# Designing an antibody Fv against a RelE/ParE family toxin

The target is a type II toxin-antitoxin system RelE/ParE family toxin from Bacteroidota.

Target sequence: MVYAITFRDKVIKSLMKINEPFYSAIKKQIYDLADNPRPQGYRKLKGRKGYRIRVGDYRVIYEIFDHVLLIEVVDLGHRKDIYD

Starting Fv, numbered sequentially along each chain: VH: QVQLQQSDAELVKPGASVKISCKASGYKISSISMHWAKQKPEQGLEWIGYIYAFDGFTKYNEKFKGKATLTADKSSSTAYMQLNSLTSEDSAVYFCKRGYHHHWGQGTTLTVSS VL: DIQMTQSPASLSVSVGETVTITCRASENIKNNLAWYQQKQGKSPQLLVYAADKLADGVPSRFSGSGSGTQYSLKINSLQSEDFGSYYCQHVSRKHQTFGGGTRLEIK

All structures and binding effects described here are predicted by computation, and none has been measured.

Variant 1. The replacements are heavy Lys28→Leu, heavy Ser30→Tyr and light Asn31→Leu. Lys28 forms a salt bridge with target Asp9, while Ser30 grazes target Ile12 and Asn31 grazes target Met1. The combination is predicted to be neutral, so the starting design stays. Leu28 gives up the salt bridge and Leu31 has no lasting contact, but Tyr30 hydrogen-bonds to target Asp9 and rests against Ile12. The gains and losses may cancel.

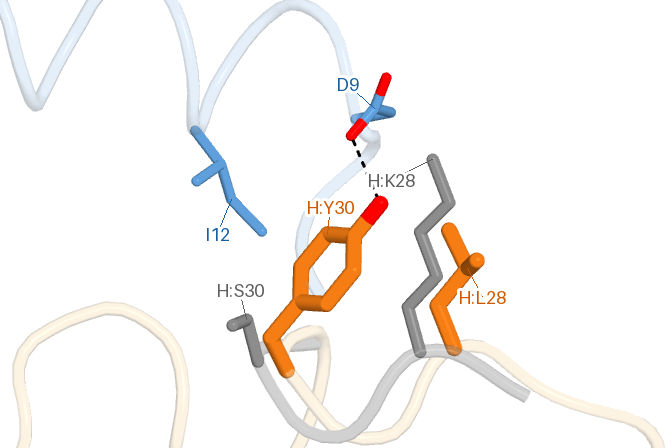
Heavy Ser30→Tyr and Lys28→Leu near target Asp9 and Ile12, with old side chains in gray, new ones in orange and target residues in blue. These views use one predicted model apiece and draw its polar contacts as dashes; the text goes by what most predictions agree on, which may be fewer bonds.

Variant 2. Heavy Phe54→Tyr and Asp55→Gly accompany light Lys53→Arg. Phe54 lies against target Phe7, Ile12, Leu15 and Met16, Asp55 pairs with target Lys27, and Lys53 has no stable contact. This variant is expected to be a much weaker binder and is dropped. It cannot be placed reliably on the target. Putting a hydroxyl into a nonpolar patch and removing a salt bridge are both plausible costs, though their effects cannot be separated.

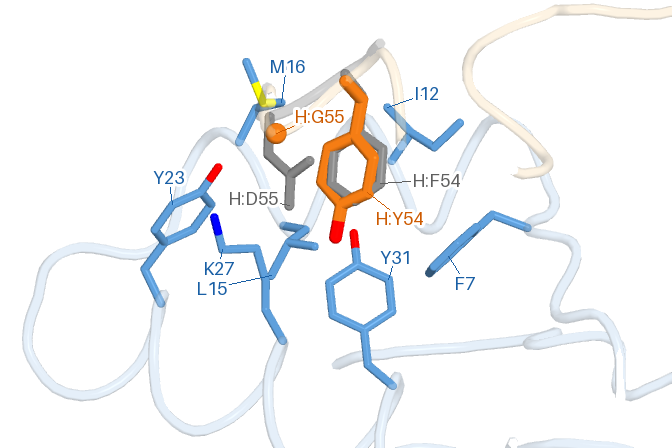
Heavy Phe54→Tyr and Asp55→Gly with target Phe7, Ile12, Leu15, Met16, Tyr23, Lys27 and Tyr31.

Variant 3. Heavy Ile32→Val joins light Ala50→Ile and Arg93→Glu. Ile32 brushes target Ala4 and Ile5, Ala50 has no steady partner, and Arg93 forms salt bridges with target Asp32 and Asp35 while lying against Ala34. The set is computed to be unfavorable and is discarded. Its binding position is uncertain. Charge reversal is the likeliest cause, since Glu93 would face acidic side chains, but the other replacements may contribute.

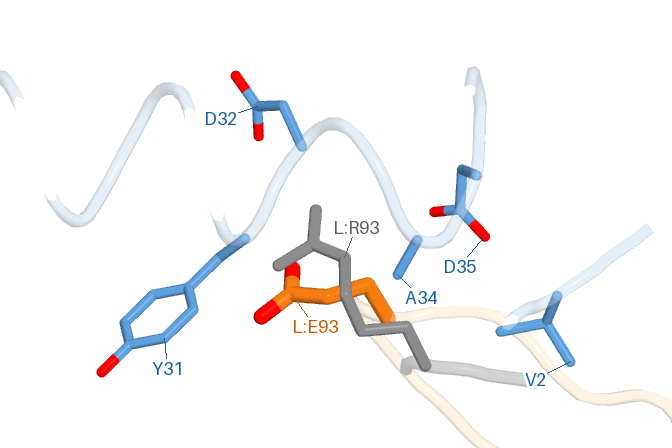
Light Arg93→Glu with target Val2, Tyr31, Asp32, Ala34 and Asp35.

Variant 4. Here the replacements are heavy Tyr52→Trp, light Asp52→Ser and light Ser92→Gly. Tyr52 sits against target Phe7 and Tyr31, Asp52 makes no regular contact, and Ser92 just reaches target Val2. The result is predicted to be strongly beneficial and becomes the best design so far. Trp52 keeps both aromatic partners and adds target Ile5, whereas neither new light residue holds a contact. The larger indole ring probably covers this surface more fully, although this variant does not isolate its effect.

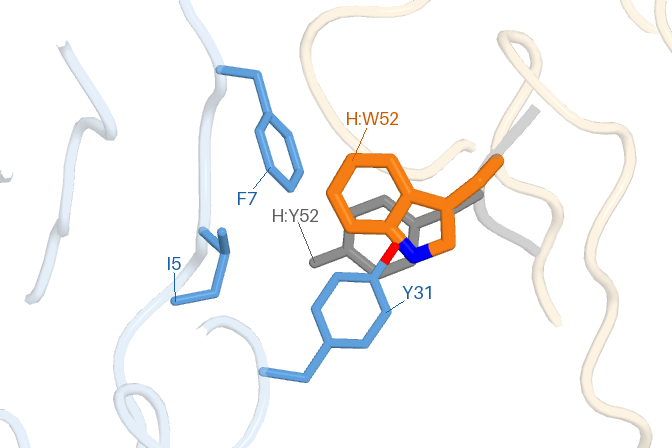
Heavy Tyr52→Trp with target Ile5, Phe7 and Tyr31.

Variant 5. Light Arg93→Lys is tried alone. In the best design so far, the arginine leans on target Tyr31 and pairs with Asp32 and Asp35. The replacement is predicted to be deleterious, and arginine stays. Lysine retains the salt bridges and lies against target Asp35, but loses Tyr31. Positive charge alone therefore seems insufficient: arginine's flat guanidinium group may offer better packing and hydrogen-bond geometry.

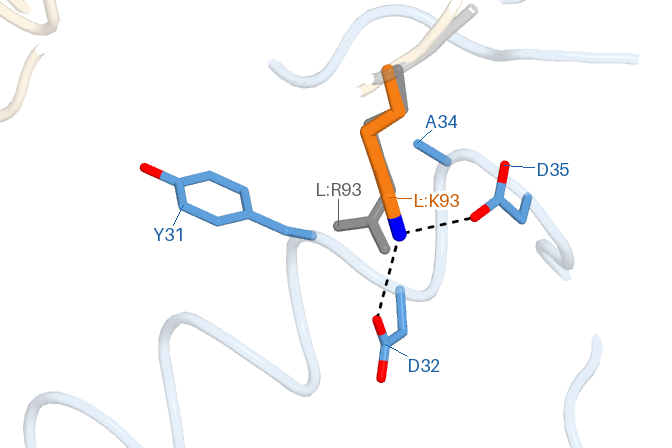
Light Arg93→Lys with target Tyr31, Asp32, Ala34 and Asp35.

Variant 6. Heavy Ser30→Thr comes with light Lys53→Arg and Val91→Ile. Each old residue makes only glancing contact: Ser30 with target Ile12, Lys53 with target Asp66 and His67, and Val91 with target Val2. Together they are computed to be favorable, and all are carried forward. Arg53 hydrogen-bonds to the backbone of target Asp66 and His67 and rests on Leu69, while Thr30 and Ile91 remain marginal. Arginine's reach and extra donors are the likely source of the gain. It was also present in variant 2, which points to the heavy replacements as the trouble there.

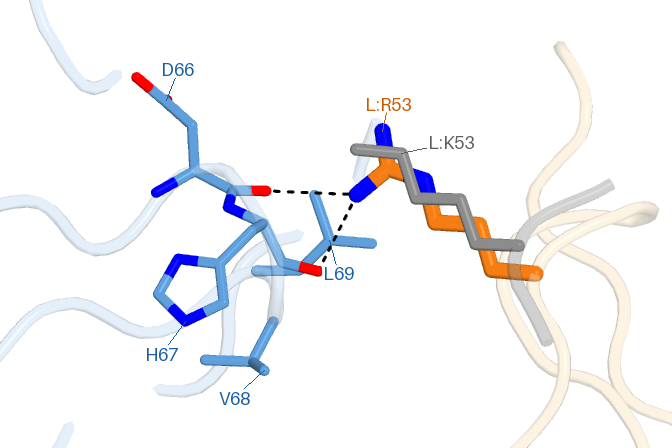
Light Lys53→Arg with target Asp66, His67, Val68 and Leu69.

Variant 7. The only replacement is heavy Ser33→Gln, where the serine has no persistent target contact. The variant is expected to be a stronger binder and is now the best design so far. Gln33 has no persistent contact either, but heavy Trp52 gains a hydrogen bond to target Tyr31. The glutamine may act indirectly, by helping to orient the indole ring.

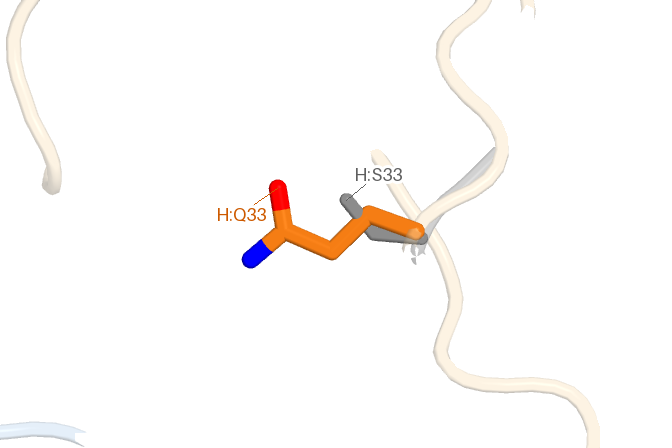
Heavy Ser33→Gln, with no target residue near enough to be drawn.

Variant 8. Heavy Tyr100→Leu is combined with light Asn31→Gly and Ala50→Asn. Tyr100 covers target Val2 and Ala4, Asn31 rests on target Met1, and Ala50 skims target Met1 and Leu69. The prediction is strongly deleterious, so none is kept. No dependable binding arrangement emerges. Leucine may be a poor substitute for a broad ring, and glycine removes a side chain that meets the target's N-terminus, but the blame cannot be divided.

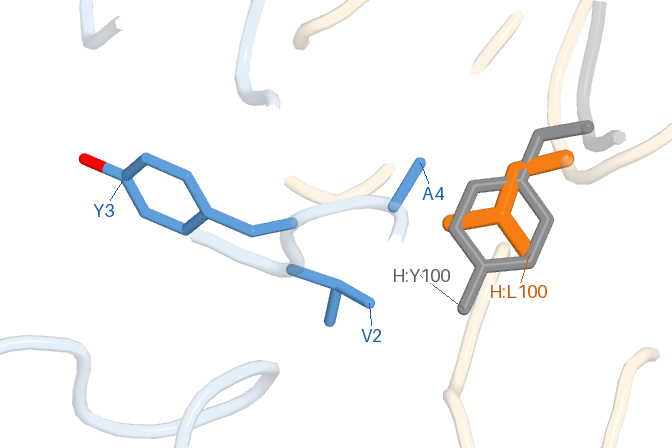
Heavy Tyr100→Leu with target Val2, Tyr3 and Ala4.

Variant 9. Heavy His101→Tyr, heavy His102→Ala and light His95→Leu replace histidines that have no steady target contact. The variant is computed to be unfavorable and is set aside. Tyr101 grazes target Val2 and Leu69, Ala102 and Leu95 stay out of contact, and light Tyr49 gains packing against target Val68 and Leu69. These contacts do not explain the loss. The histidines may help shape the binder's loops.

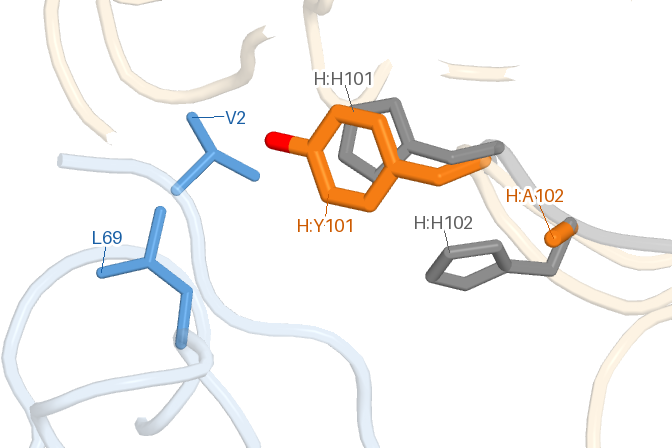
Heavy His101→Tyr and His102→Ala with target Val2 and Leu69.

Variant 10. The light chain receives Tyr49→Ser, Ala50→Ile and Arg93→Glu. Tyr49, a framework residue, hydrogen-bonds to the backbone of target His67. Ala50 lightly touches target Met1 and Leu69, and Arg93 pairs with target Asp32 and Asp35. A much weaker binder is expected, and the best design so far stands. The variant has no reliable placement. It shares Ile50 and Glu93 with variant 3, so crowding or charge repulsion could underlie both results, and serine is probably too short to keep the tyrosine's hydrogen bond.

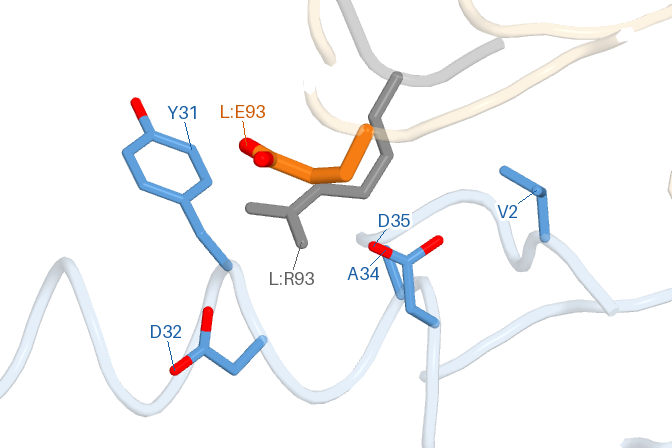
Light Arg93→Glu beside target Val2, Tyr31, Asp32, Ala34 and Asp35.

Variant 11. Light Asn32→Trp, Tyr49→Met and Arg53→Phe are made together. Asn32 lies against target Met1 and Val2 and hydrogen-bonds to the Val2 backbone, while Tyr49 and Arg53 bond to the backbones of target His67 and Asp66, respectively. The set is computed to be highly unfavorable and is not adopted. How it would sit on the target is unresolved. Methionine and phenylalanine side chains cannot donate those hydrogen bonds, and tryptophan may be too bulky, so polar anchors seem to suit this region better than added nonpolar surface.

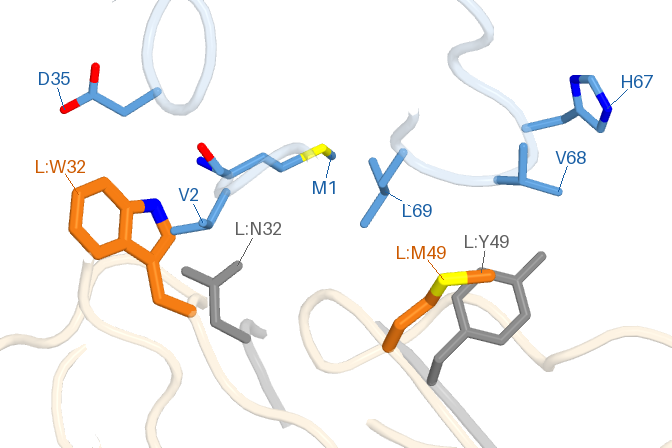
Light Asn32→Trp and Tyr49→Met with target Met1, Val2, Asp35, His67, Val68 and Leu69.

Variant 12. Heavy Trp52→Tyr restores the starting residue. The tryptophan contacts target Ile5, Phe7 and Tyr31 and hydrogen-bonds to Tyr31. This reversal is predicted to be strongly deleterious, so tryptophan remains. Tyrosine still meets target Phe7 and Tyr31 but loses Ile5 and the hydrogen bond, and a new contact between light Ala50 and target Met1 does not compensate. This isolates the value of Trp52 and suggests that it drove much of the gain in variant 4.

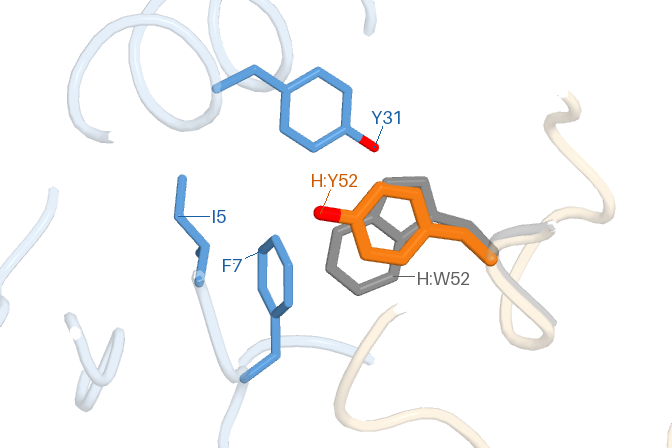
Heavy Trp52→Tyr with target Ile5, Phe7 and Tyr31.

Variant 13. Heavy Ile32→Gly removes a side chain that rests against target Thr6. The variant is expected to be a far weaker binder and is dropped. Gly32 only brushes target Ile5, although light Tyr49 gains contact with target Leu69 and light Ala50 with Met1. Besides losing packing, glycine may loosen the loop in which heavy Ser31 makes a backbone hydrogen bond with target Phe7.

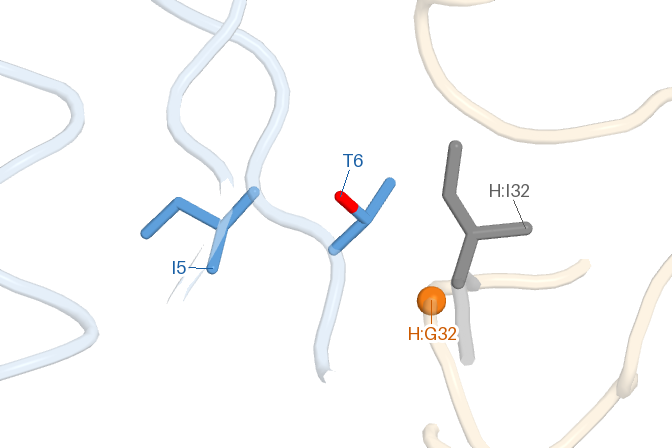
Heavy Ile32→Gly with target Ile5 and Thr6.

Variant 14. Heavy Thr30→Ile alters a residue in faint contact with target Asp9 and Ile12. The replacement is computed to be unfavorable, and threonine is retained. Ile30 packs more fully against target Ile12 but no longer reaches Asp9. Serine, tyrosine and threonine all carry a hydroxyl, so this position beside an acidic residue may prefer some polarity to extra nonpolar contact.

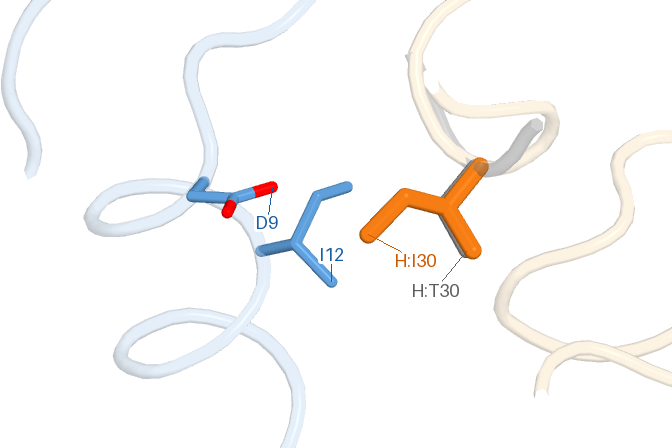
Heavy Thr30→Ile with target Asp9 and Ile12.

Variant 15. Heavy Tyr100→Gly removes the ring that covers target Val2 and Ala4. The effect is predicted to be severely deleterious, and tyrosine stays. The variant cannot be positioned with confidence. This single replacement shows how much the modelled complex depends on Tyr100, and together with variant 8 it suggests that a large, flat side chain is needed here.

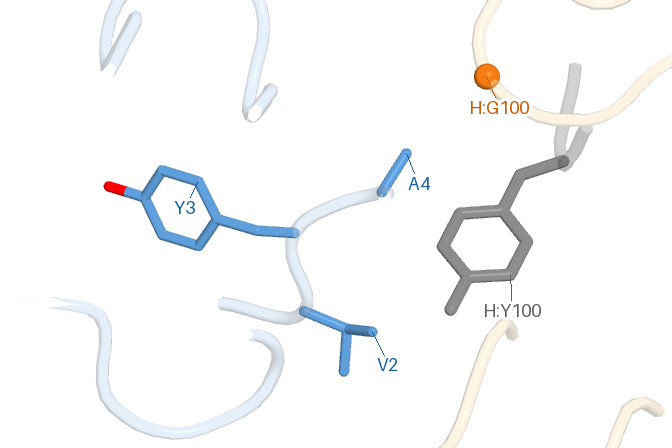
Heavy Tyr100→Gly, with the variant laid onto the earlier design's pose, beside target Val2, Tyr3 and Ala4.

The best design overall is variant 7, which has a confidently modelled interface and is expected to be a much stronger binder than the start. It carries heavy Ser30→Thr, Ser33→Gln and Tyr52→Trp, with light Asp52→Ser, Lys53→Arg, Val91→Ile and Ser92→Gly.

Final sequence: VH: QVQLQQSDAELVKPGASVKISCKASGYKITSIQMHWAKQKPEQGLEWIGYIWAFDGFTKYNEKFKGKATLTADKSSSTAYMQLNSLTSEDSAVYFCKRGYHHHWGQGTTLTVSS VL: DIQMTQSPASLSVSVGETVTITCRASENIKNNLAWYQQKQGKSPQLLVYAASRLADGVPSRFSGSGSGTQYSLKINSLQSEDFGSYYCQHIGRKHQTFGGGTRLEIK

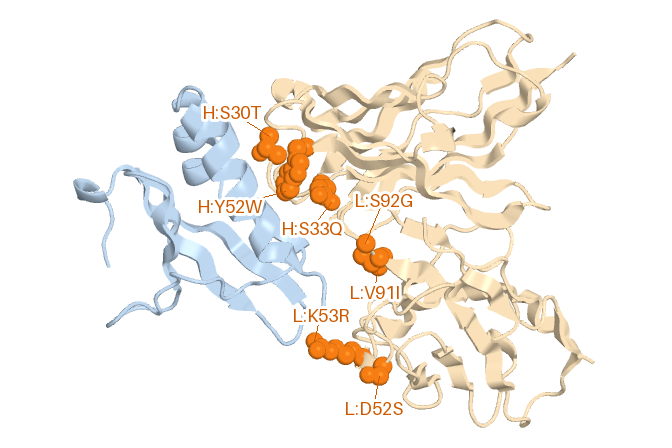
The whole final complex, with the target in pale blue, the binder in pale orange and side chains that differ from the start as orange spheres.

The predictions favor a heavy chain that covers the target's N-terminal strand and nearby helices with large side chains. Single replacements support Trp52 against target Ile5, Phe7 and Tyr31, Tyr100 over target Val2 and Ala4, and Ile32 against target Thr6. They also favor Gln33 as indirect support and threonine over isoleucine at heavy 30. Heavy Ser31 supplies a backbone bond to target Phe7. Phe54 in the nonpolar patch and Asp55 beside target Tyr23 and Lys27 appear worth keeping, though they were only replaced together.

On the light chain, the predictions favor Arg93, rather than lysine, facing target Asp32 and Asp35. With less direct evidence, they favor the hydrogen-bond donors Asn32, Tyr49 and Arg53 along the backbone of target Val2, His67 and Asp66. They argue against shrinking the heavy chain's packing residues, placing an acid at light 93, or trading polar anchors for nonpolar bulk.